# Editing a nanobody against eukaryotic translation initiation factor 5B

The target was eukaryotic translation initiation factor 5B: MKAEVAQELKSALSSIRLQERGVFVQASTLGSLEALLEFLRTSSIPYSGIRIGPVVKRDVMKASVMLEHDSQYAVILAFDVKIERDAQDMADHMGVKIFHAN

The starting nanobody, numbered sequentially along its chain, was: QVKLEESGGGLVQAGGSLRLSCAASGSTSSILKMGWFRQAPGKEREFVADINLVIDSIYYADSVKGRFTIYRDNYKNTVYLQMNSLKPEDTAVYYCNAILLSDIQRYWGQGTQVTVSS

Predicted structure:
């Protein structure tokens, strides 16, 4: 039952088309994630990564790749998720912007 | 919660200039977009300009391109609208607005009156 729900979530996330270069989006639910993606689409802002879950150092490392390509895309939108302290510290040090709301 | 406070409106002669300011306070890390709309008497509120803060992209309404400039300060919580070559048709109440990450809805300031006389 829990494994089946986790697989359905992974399948839904993998069906979302991502760009090679773009911002990162993290949220607590698929519904709120999709709302953020719609905002980005209507704003003509590409997204290259999505995740359900808290912002951890690995997320910041992935977003930081954009600093070498299109630094304006070195951004994480984080809705209704916790940001681990070491992830926030890394983002501040590297210049990755985090937009955050609960 | 975000609070938007406009200033800088007033009376100016045609051809003149004004600079509007919009200061945001509160949970400003959640602001994705800031900008300006305006509403003249008897007309619908219309888009003027905005900055998408996610990638700092700027967009202008055709009616103001080349005359108005939107920008933000280095400290990021204040957005400005520099209005040059003002015309009587620019007379309106100018509303600052923001779109927040928390609900992707537009929040409005109280507005500031701009009156351009001939």
């Amino acid at each position: 039952m829990k494994a089946e729900v986790a697989q359905e979530l992974k399948s839904a996330l993998s069906s979302i088309r991502l760009q090679e270069r773009g911002v990162f989006v993290q949220a607590s639910t698929l519904g709120s994630l999709e709302a953020l993606l719609e905002f980005l689409r209507t704003s003509s802002i590409p997204y290259s990564g999505i995740r359900i879950g808290p912002v951890v150092k690995r997320d910041v490392m992935k977003a930081s790749v954009m600093l070498e390509h299109d630094s304006q895309y070195a951004v994480i939108l984080a809705f209704d998720v916790k940001i681990e302290r070491d992830a926030q510290d890394m983002a501040d040090h590297m210049g990755v912007k985090i937009f955050h709301a609960n | 919660q975000v609070k938007l406070e406009e200033s800088g409106g007033g009376l100016v002669q045609a051809g003149g200039s004004l600079r509007l300011s919009c200061a945001a306070s509160g949970s400003t890390s959640s602001i994705l977009k800031m900008g300006w709309f305006r509403q003249a008497p008897g007309k619908e509120r219309e888009f003027v300009a905005d900055i998408n803060l996610v990638i700092d992209s700027i967009y202008y309404a055709d009616s103001v391109k080349g005359r108005f400039t939107i920008y933000r300060d280095n400290y990021k919580n204040t957005v400005y609208l520099q209005m040059n070559s003002l015309k009587p048709e620019d007379t309106a109440v100018y509303y600052c607005n923001a779109i927040l990450l928390s609900d992707i809805q537009r929040y409005w300031g109280q507005g500031t009156q701009v009156t351009v006389s001939s």

All structures and effects on binding were computed by a model rather than measured.

## Valine 54 to proline, leucine 100 to valine, glutamine 105 to lysine

Given these edits, the binder was predicted to bind far worse than the starting design, the initial reference. Val54 in CDR2 had packed against target Ile45 and Leu77 and made a backbone hydrogen bond to target Lys97; the other two residues had no stable contacts. The variant could not be placed reliably, and no single edit could be blamed.

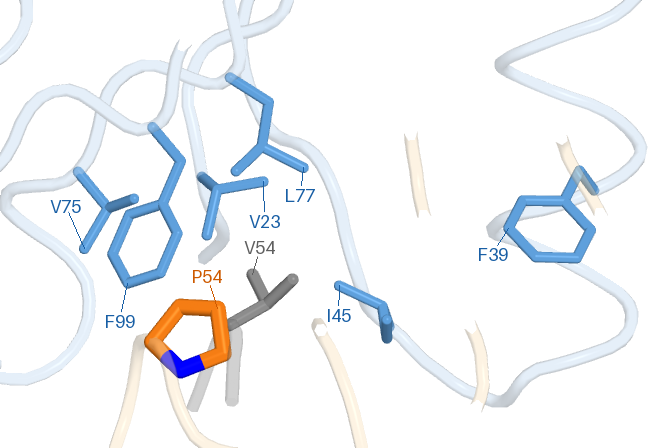
Valine 54 to proline near target Ile45, Leu77 and Phe99, with the old side chain gray, the new one orange and target residues blue. Only one of the repeated predictions is pictured each time, with dashes for its possible hydrogen bonds; the discussion ignores those that don't recur across predictions.

## Leucine 101 to tryptophan

For this CDR3 edit, predicted binding was lower. Tryptophan kept leucine's contacts with target Leu36, Phe79, Phe99, His100 and Ala101, and added Phe39, Leu77 and Ala78. However, CDR2 lost a hydrogen bond to target Lys97 and a contact with target Ile45, suggesting that the large ring shifted the binder.

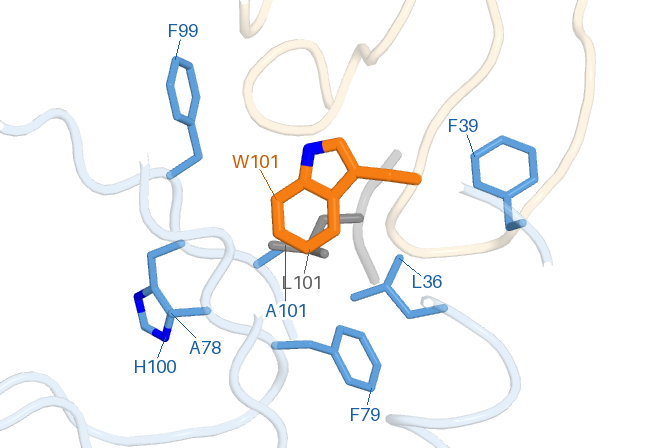
Leucine 101 to tryptophan among target Leu36, Phe39, Phe79 and Phe99.

## Leucine 32 to alanine, isoleucine 99 to proline, serine 102 to tryptophan

This variant came out as likely much looser than the reference, and its position on the target was uncertain. Binder Leu32 and Ile99 had both rested on target Phe39, while Ser102 only grazed the target. Lost packing, a backbone strained by proline or added bulk could each have contributed.

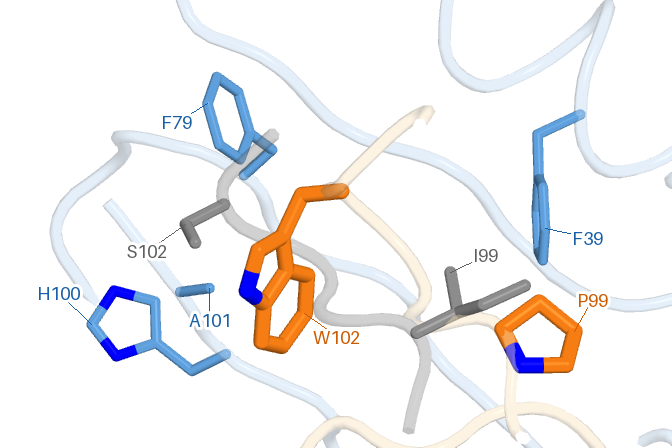
Serine 102 to tryptophan and isoleucine 99 to proline, with target Phe39, Phe79 and Ala101.

## Asparagine 52 to isoleucine, isoleucine 99 to histidine, isoleucine 104 to leucine

What these edits did was boost predicted binding, and all three were carried into a new reference. Binder position 52 traded a hydrogen bond to target Ser43 for nonpolar packing on target Ile45. Binder His99 stayed against target Phe39 and bonded to Ser43, as histidine's polar ring allows. Binder Leu104 added target Ala35 to the existing Leu36 and Phe39 contacts.

Elsewhere, binder Lys33 gained a hydrogen bond to the backbone of target Ser43, while CDR2 lost two backbone bonds to target Lys97. The credit belonged to the edits as a group.

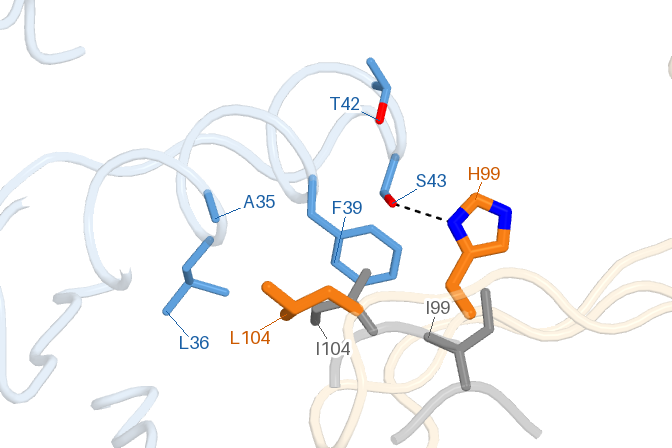
Isoleucine 104 to leucine and isoleucine 99 to histidine beside target Ala35, Leu36, Phe39 and Ser43.

## Leucine 32 to isoleucine, isoleucine 52 to leucine, leucine 101 to glutamine

This variant probably bound far worse, and the model found no dependable placement for it. Binder Leu32 and Ile52 had shared target Ile45, while Leu101 lay against target Leu36, Phe79 and Ala101. A polar amide may have suited that greasy patch poorly, although the two changes in branching could also have mattered.

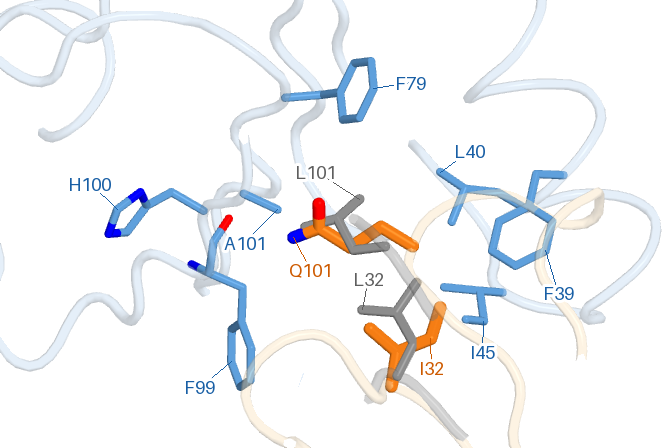
Leucine 101 to glutamine and leucine 32 to isoleucine, overlaid on the reference pose near target Phe39, Ile45 and Phe79.

## Valine 54 to proline

Proline alone seemed to leave predicted affinity far lower. Valine had packed against target Ile45 and Phe99, whereas the variant had no convincing bound arrangement. Proline restricts the backbone and may have bent CDR2 away from a useful shape.

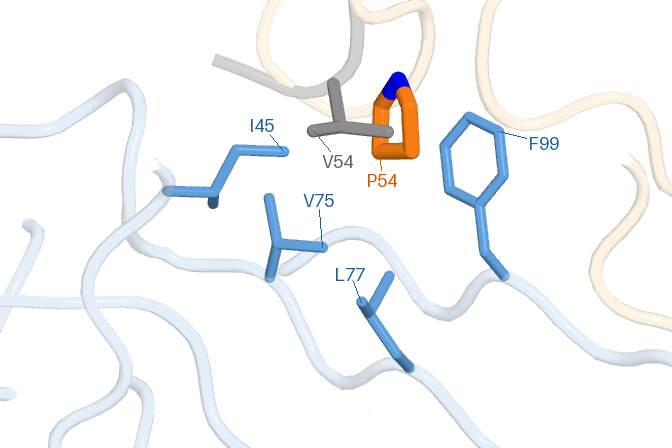
Valine 54 to proline beside target Ile45, Val75, Leu77 and Phe99.

## Serine 30 to threonine, leucine 32 to tryptophan, leucine 101 to asparagine

With these edits, the binder was expected to bind far worse. Ser30 had only brushed target Ala101, but both leucines had covered hydrophobic target surface. No reliable complex emerged, so crowding at binder position 32 and polarity at 101 were only possible causes.

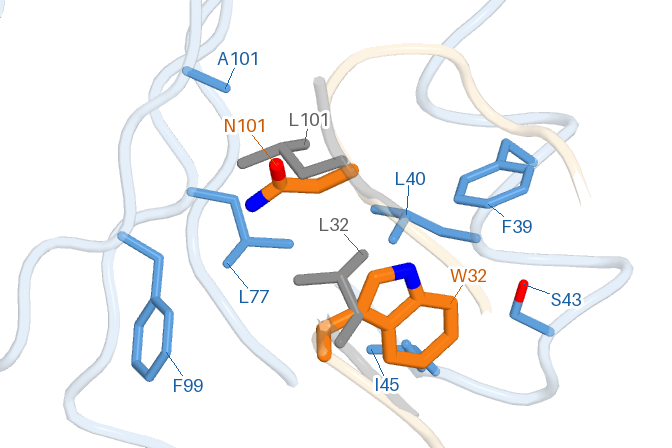
Leucine 32 to tryptophan and leucine 101 to asparagine, overlaid on the reference pose near target Phe39, Ile45 and Phe99.

## Glutamine 105 to lysine

For this edit, computed binding held about steady, and the reference kept glutamine. Both side chains merely skimmed target Phe39. Each is long, flexible and comfortable in water, which may explain why the added charge mattered little.

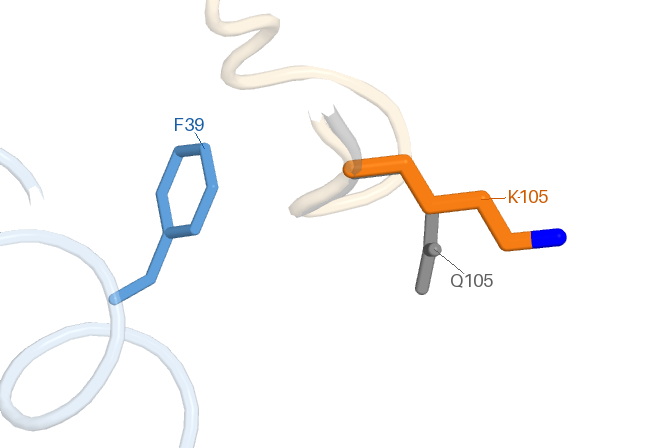
Glutamine 105 to lysine near target Phe39.

## Valine 54 to asparagine, histidine 99 to leucine, leucine 101 to asparagine

The prediction here was a much looser binder than the reference, with no settled placement. The asparagines replaced nonpolar side chains that had met target Ile45 and Phe99 on one side and Leu36 and Phe79 on the other. Leucine also could not supply histidine's hydrogen bond to target Ser43, so every edit was a plausible mismatch.

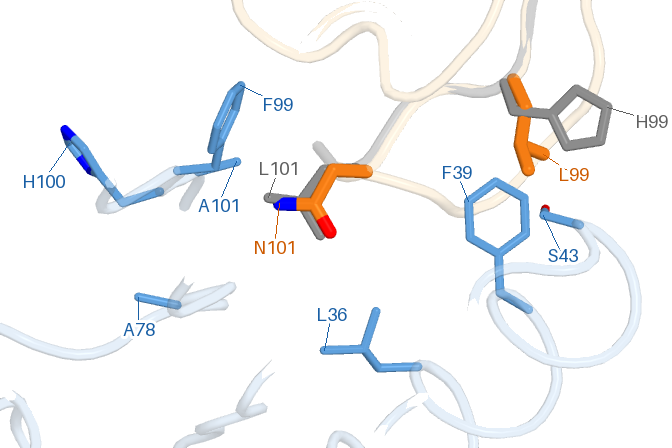
Leucine 101 to asparagine and histidine 99 to leucine, overlaid on the reference pose near target Leu36, Phe39 and Ser43.

## Valine 54 to phenylalanine

What phenylalanine did was sharply reduce predicted binding. It retained valine's contacts with target Ile45 and Phe99 and reached Val75 and Leu77 too. Those contacts did not explain the loss, though the ring may have been too large to sit comfortably.

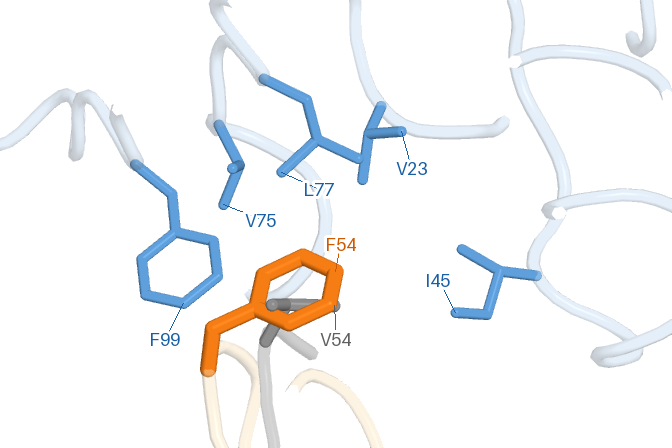
Valine 54 to phenylalanine among target Ile45, Val75, Leu77 and Phe99.

## Isoleucine 52 to valine, aspartate 56 to threonine, leucine 100 to phenylalanine

This variant probably bound worse, by the model's estimate. Binder Val52 still reached target Ile45, but Thr56 exchanged a salt bridge with target Lys97 for hydrogen bonds to target Gln72, and Phe100 found no lasting partner. Binder Lys33 and His99 also lost their hydrogen bonds to target Ser43. These polar losses may have outweighed the gains.

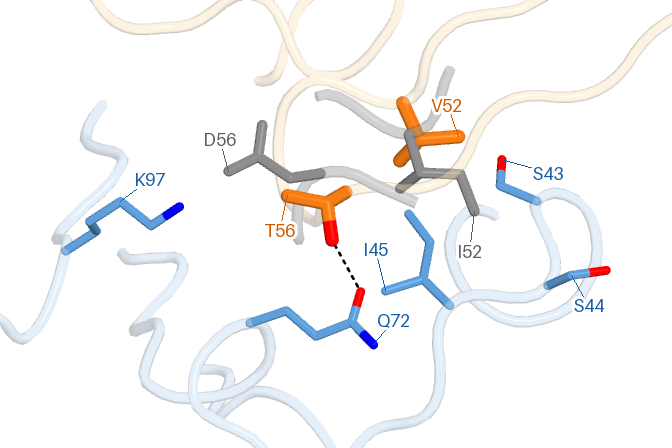
Isoleucine 52 to valine and aspartate 56 to threonine, with target Ile45, Gln72 and Lys97.

## Leucine 32 to tryptophan

This CDR1 edit appeared to leave modelled affinity far lower. Leucine had fitted against target Phe39 and Ile45, while the variant could not be positioned with confidence. The space was perhaps too narrow for tryptophan's double ring.

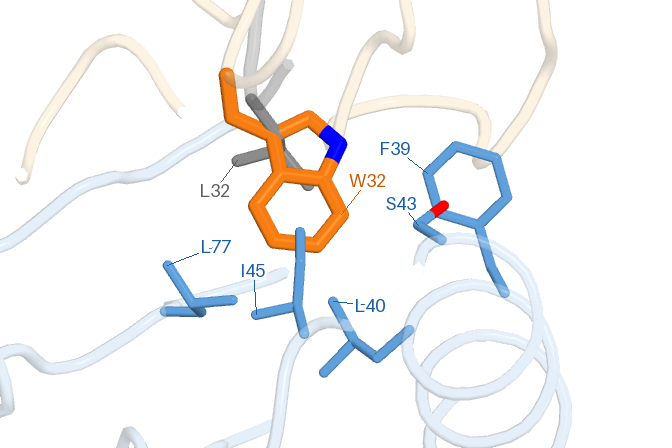
Leucine 32 to tryptophan, overlaid on the reference pose near target Phe39, Leu40 and Ile45.

## Leucine 101 to serine, serine 102 to leucine, glutamine 105 to tyrosine

Given these CDR3 edits, the binder was predicted to bind far worse, and no trustworthy complex resulted. Of the original residues, only Leu101 had packed firmly, against target Leu36, Phe79 and Ala101. Small, polar serine was unlikely to replace it, but its effect was not isolated.

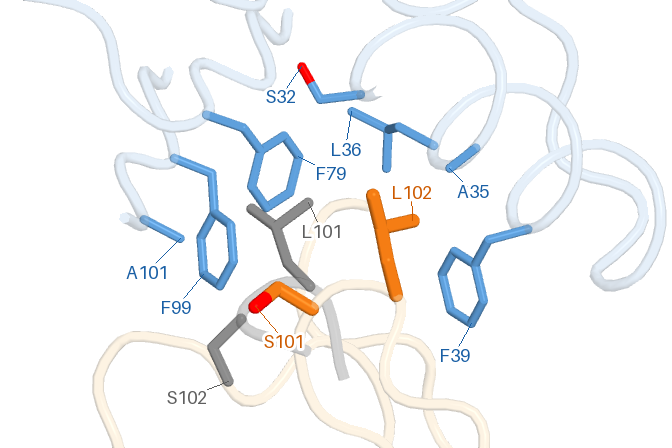
Leucine 101 to serine and serine 102 to leucine near target Leu36, Phe79 and Ala101.

## Serine 30 to phenylalanine, histidine 99 to asparagine, leucine 101 to isoleucine

For this combination, predicted binding was lower. Binder Phe30 gained packing on target His100 and Ala101. Binder Asn99 kept the hydrogen bond to target Ser43 but no longer packed against it, and Ile101 exchanged target Phe79 and Ala101 for Leu77. The new CDR1 contacts may not have offset a poorer CDR3 fit.

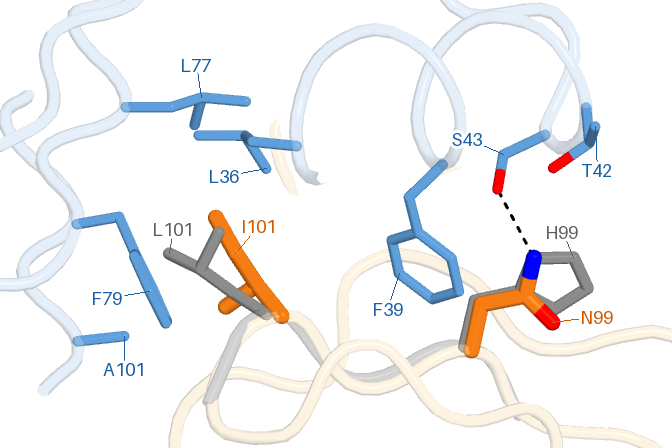
Leucine 101 to isoleucine and histidine 99 to asparagine, with target Leu36, Phe39, Ser43 and Leu77.

## Leucine 32 to arginine, leucine 101 to phenylalanine, leucine 104 to phenylalanine

The model judged this variant likely much looser than the reference and could not place it securely. The three leucines had together covered target Leu36, Phe39, Ile45 and Phe79. A charge and two rigid rings may have been more than this nonpolar surface could accommodate.

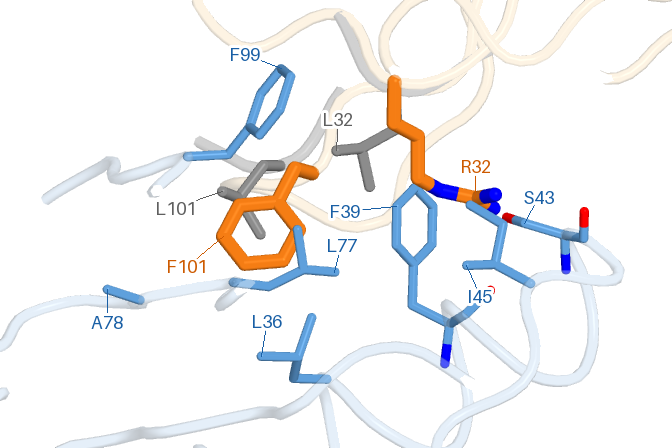
Leucine 101 to phenylalanine and leucine 32 to arginine, overlaid on the reference pose near target Leu36, Phe39 and Ile45.

## Leucine 32 to valine

What this edit did was raise predicted binding, and the variant became the reference. Valine preserved leucine's contacts with target Phe39 and Ile45. Meanwhile, binder Val54 gained target Leu77, and binder Leu101 lost target Leu36. The shorter side chain may have let the loops settle better, although the contacts alone did not establish why it helped.

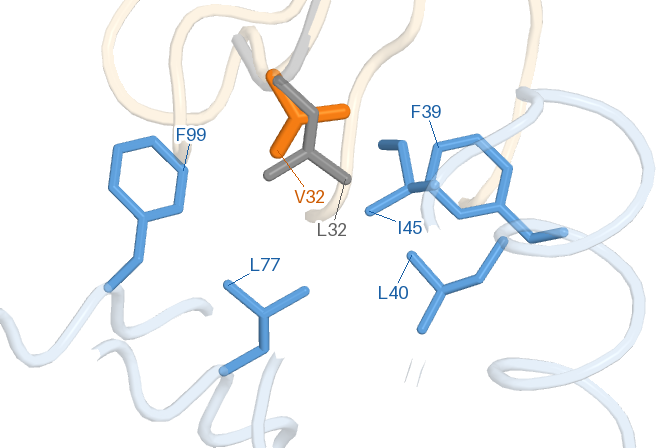
Leucine 32 to valine beside target Phe39, Ile45 and Leu77.

## Glutamine 105 to tyrosine

The tyrosine variant probably bound far worse, according to the model. Glutamine had made only glancing contact with target Phe39, and tyrosine made no consistent contact at all. The contacts left so large a drop unexplained.

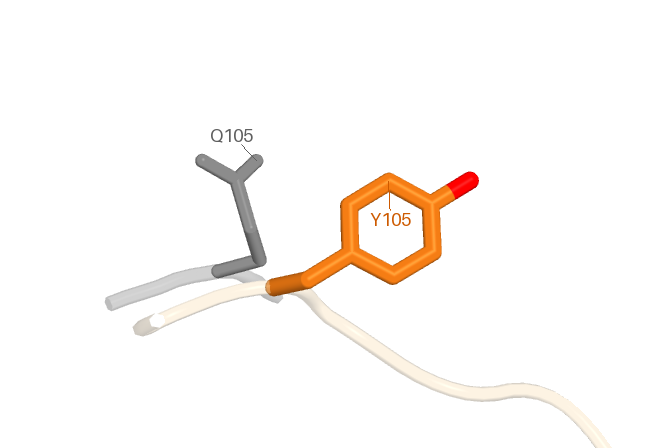
Glutamine 105 to tyrosine, with no target residue close enough to be drawn.

## Leucine 104 to isoleucine

Restoring the starting residue seemed to leave predicted affinity far lower, with no clear bound arrangement. Leucine had packed against target Ala35, Leu36, Phe39 and Phe79. Isoleucine is the same size but branches nearer the backbone, so shape apparently mattered in this reference.

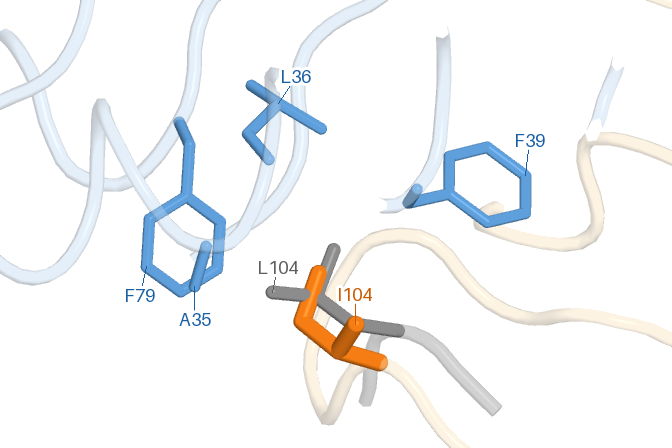
Leucine 104 to isoleucine beside target Ala35, Leu36, Phe39 and Phe79.

## Isoleucine 31 to threonine, leucine 100 to phenylalanine, leucine 104 to histidine

With these edits, the binder was expected to bind worse. Binder position 31 still had no stable partner, and 100 still just brushed target Phe39. His104 kept all of leucine's target neighbours, but its polar ring may have suited them less well. The other edits could not be ruled out.

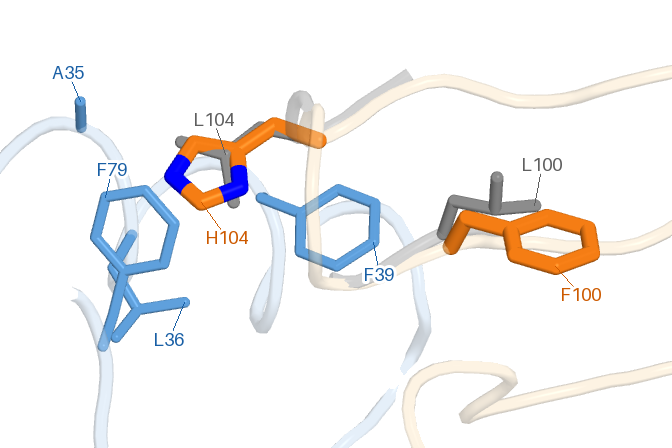
Leucine 104 to histidine and leucine 100 to phenylalanine, with target Ala35, Leu36, Phe39 and Phe79.

## The final design and what the target wants

The best design, predicted to bind far better than the start, was: QVKLEESGGGLVQAGGSLRLSCAASGSTSSIVKMGWFRQAPGKEREFVADIILVIDSIYYADSVKGRFTIYRDNYKNTVYLQMNSLKPEDTAVYYCNAHLLSDLQRYWGQGTQVTVSS

It carried leucine 32 to valine, asparagine 52 to isoleucine, isoleucine 99 to histidine and isoleucine 104 to leucine.

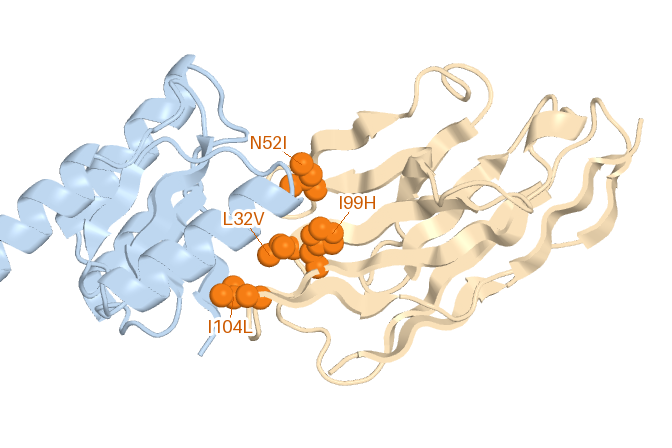
The final complex, with the target pale blue, the binder pale orange and side chains that differ from the start as orange spheres.

The predictions favored modestly sized aliphatic side chains across the target's hydrophobic face. These were Val32 on target Phe39 and Ile45, Ile52 on target Ile45, and Val54 on target Ile45, Leu77 and Phe99. In CDR3, Leu101 met target Phe99 and Ala101, and Leu104 covered target Ala35, Leu36, Phe39 and Phe79.

Around that core, the favored design had polar partners: Lys33 and His99 hydrogen-bonded to target Ser43, Ser57 bonded to target Gln72, and Asp56 formed a salt bridge with target Lys97. Binder Ile55 added packing on target Gln72 and Tyr73.

The predictions argued against large aromatic rings at binder positions 32, 54 and 101, proline at 54, isoleucine at 104 and tyrosine at 105. Polar replacements in the hydrophobic core also fared poorly, though only combinations tested them. Overall, they favored side chains of fitting size and shape over those that simply touched more of the target.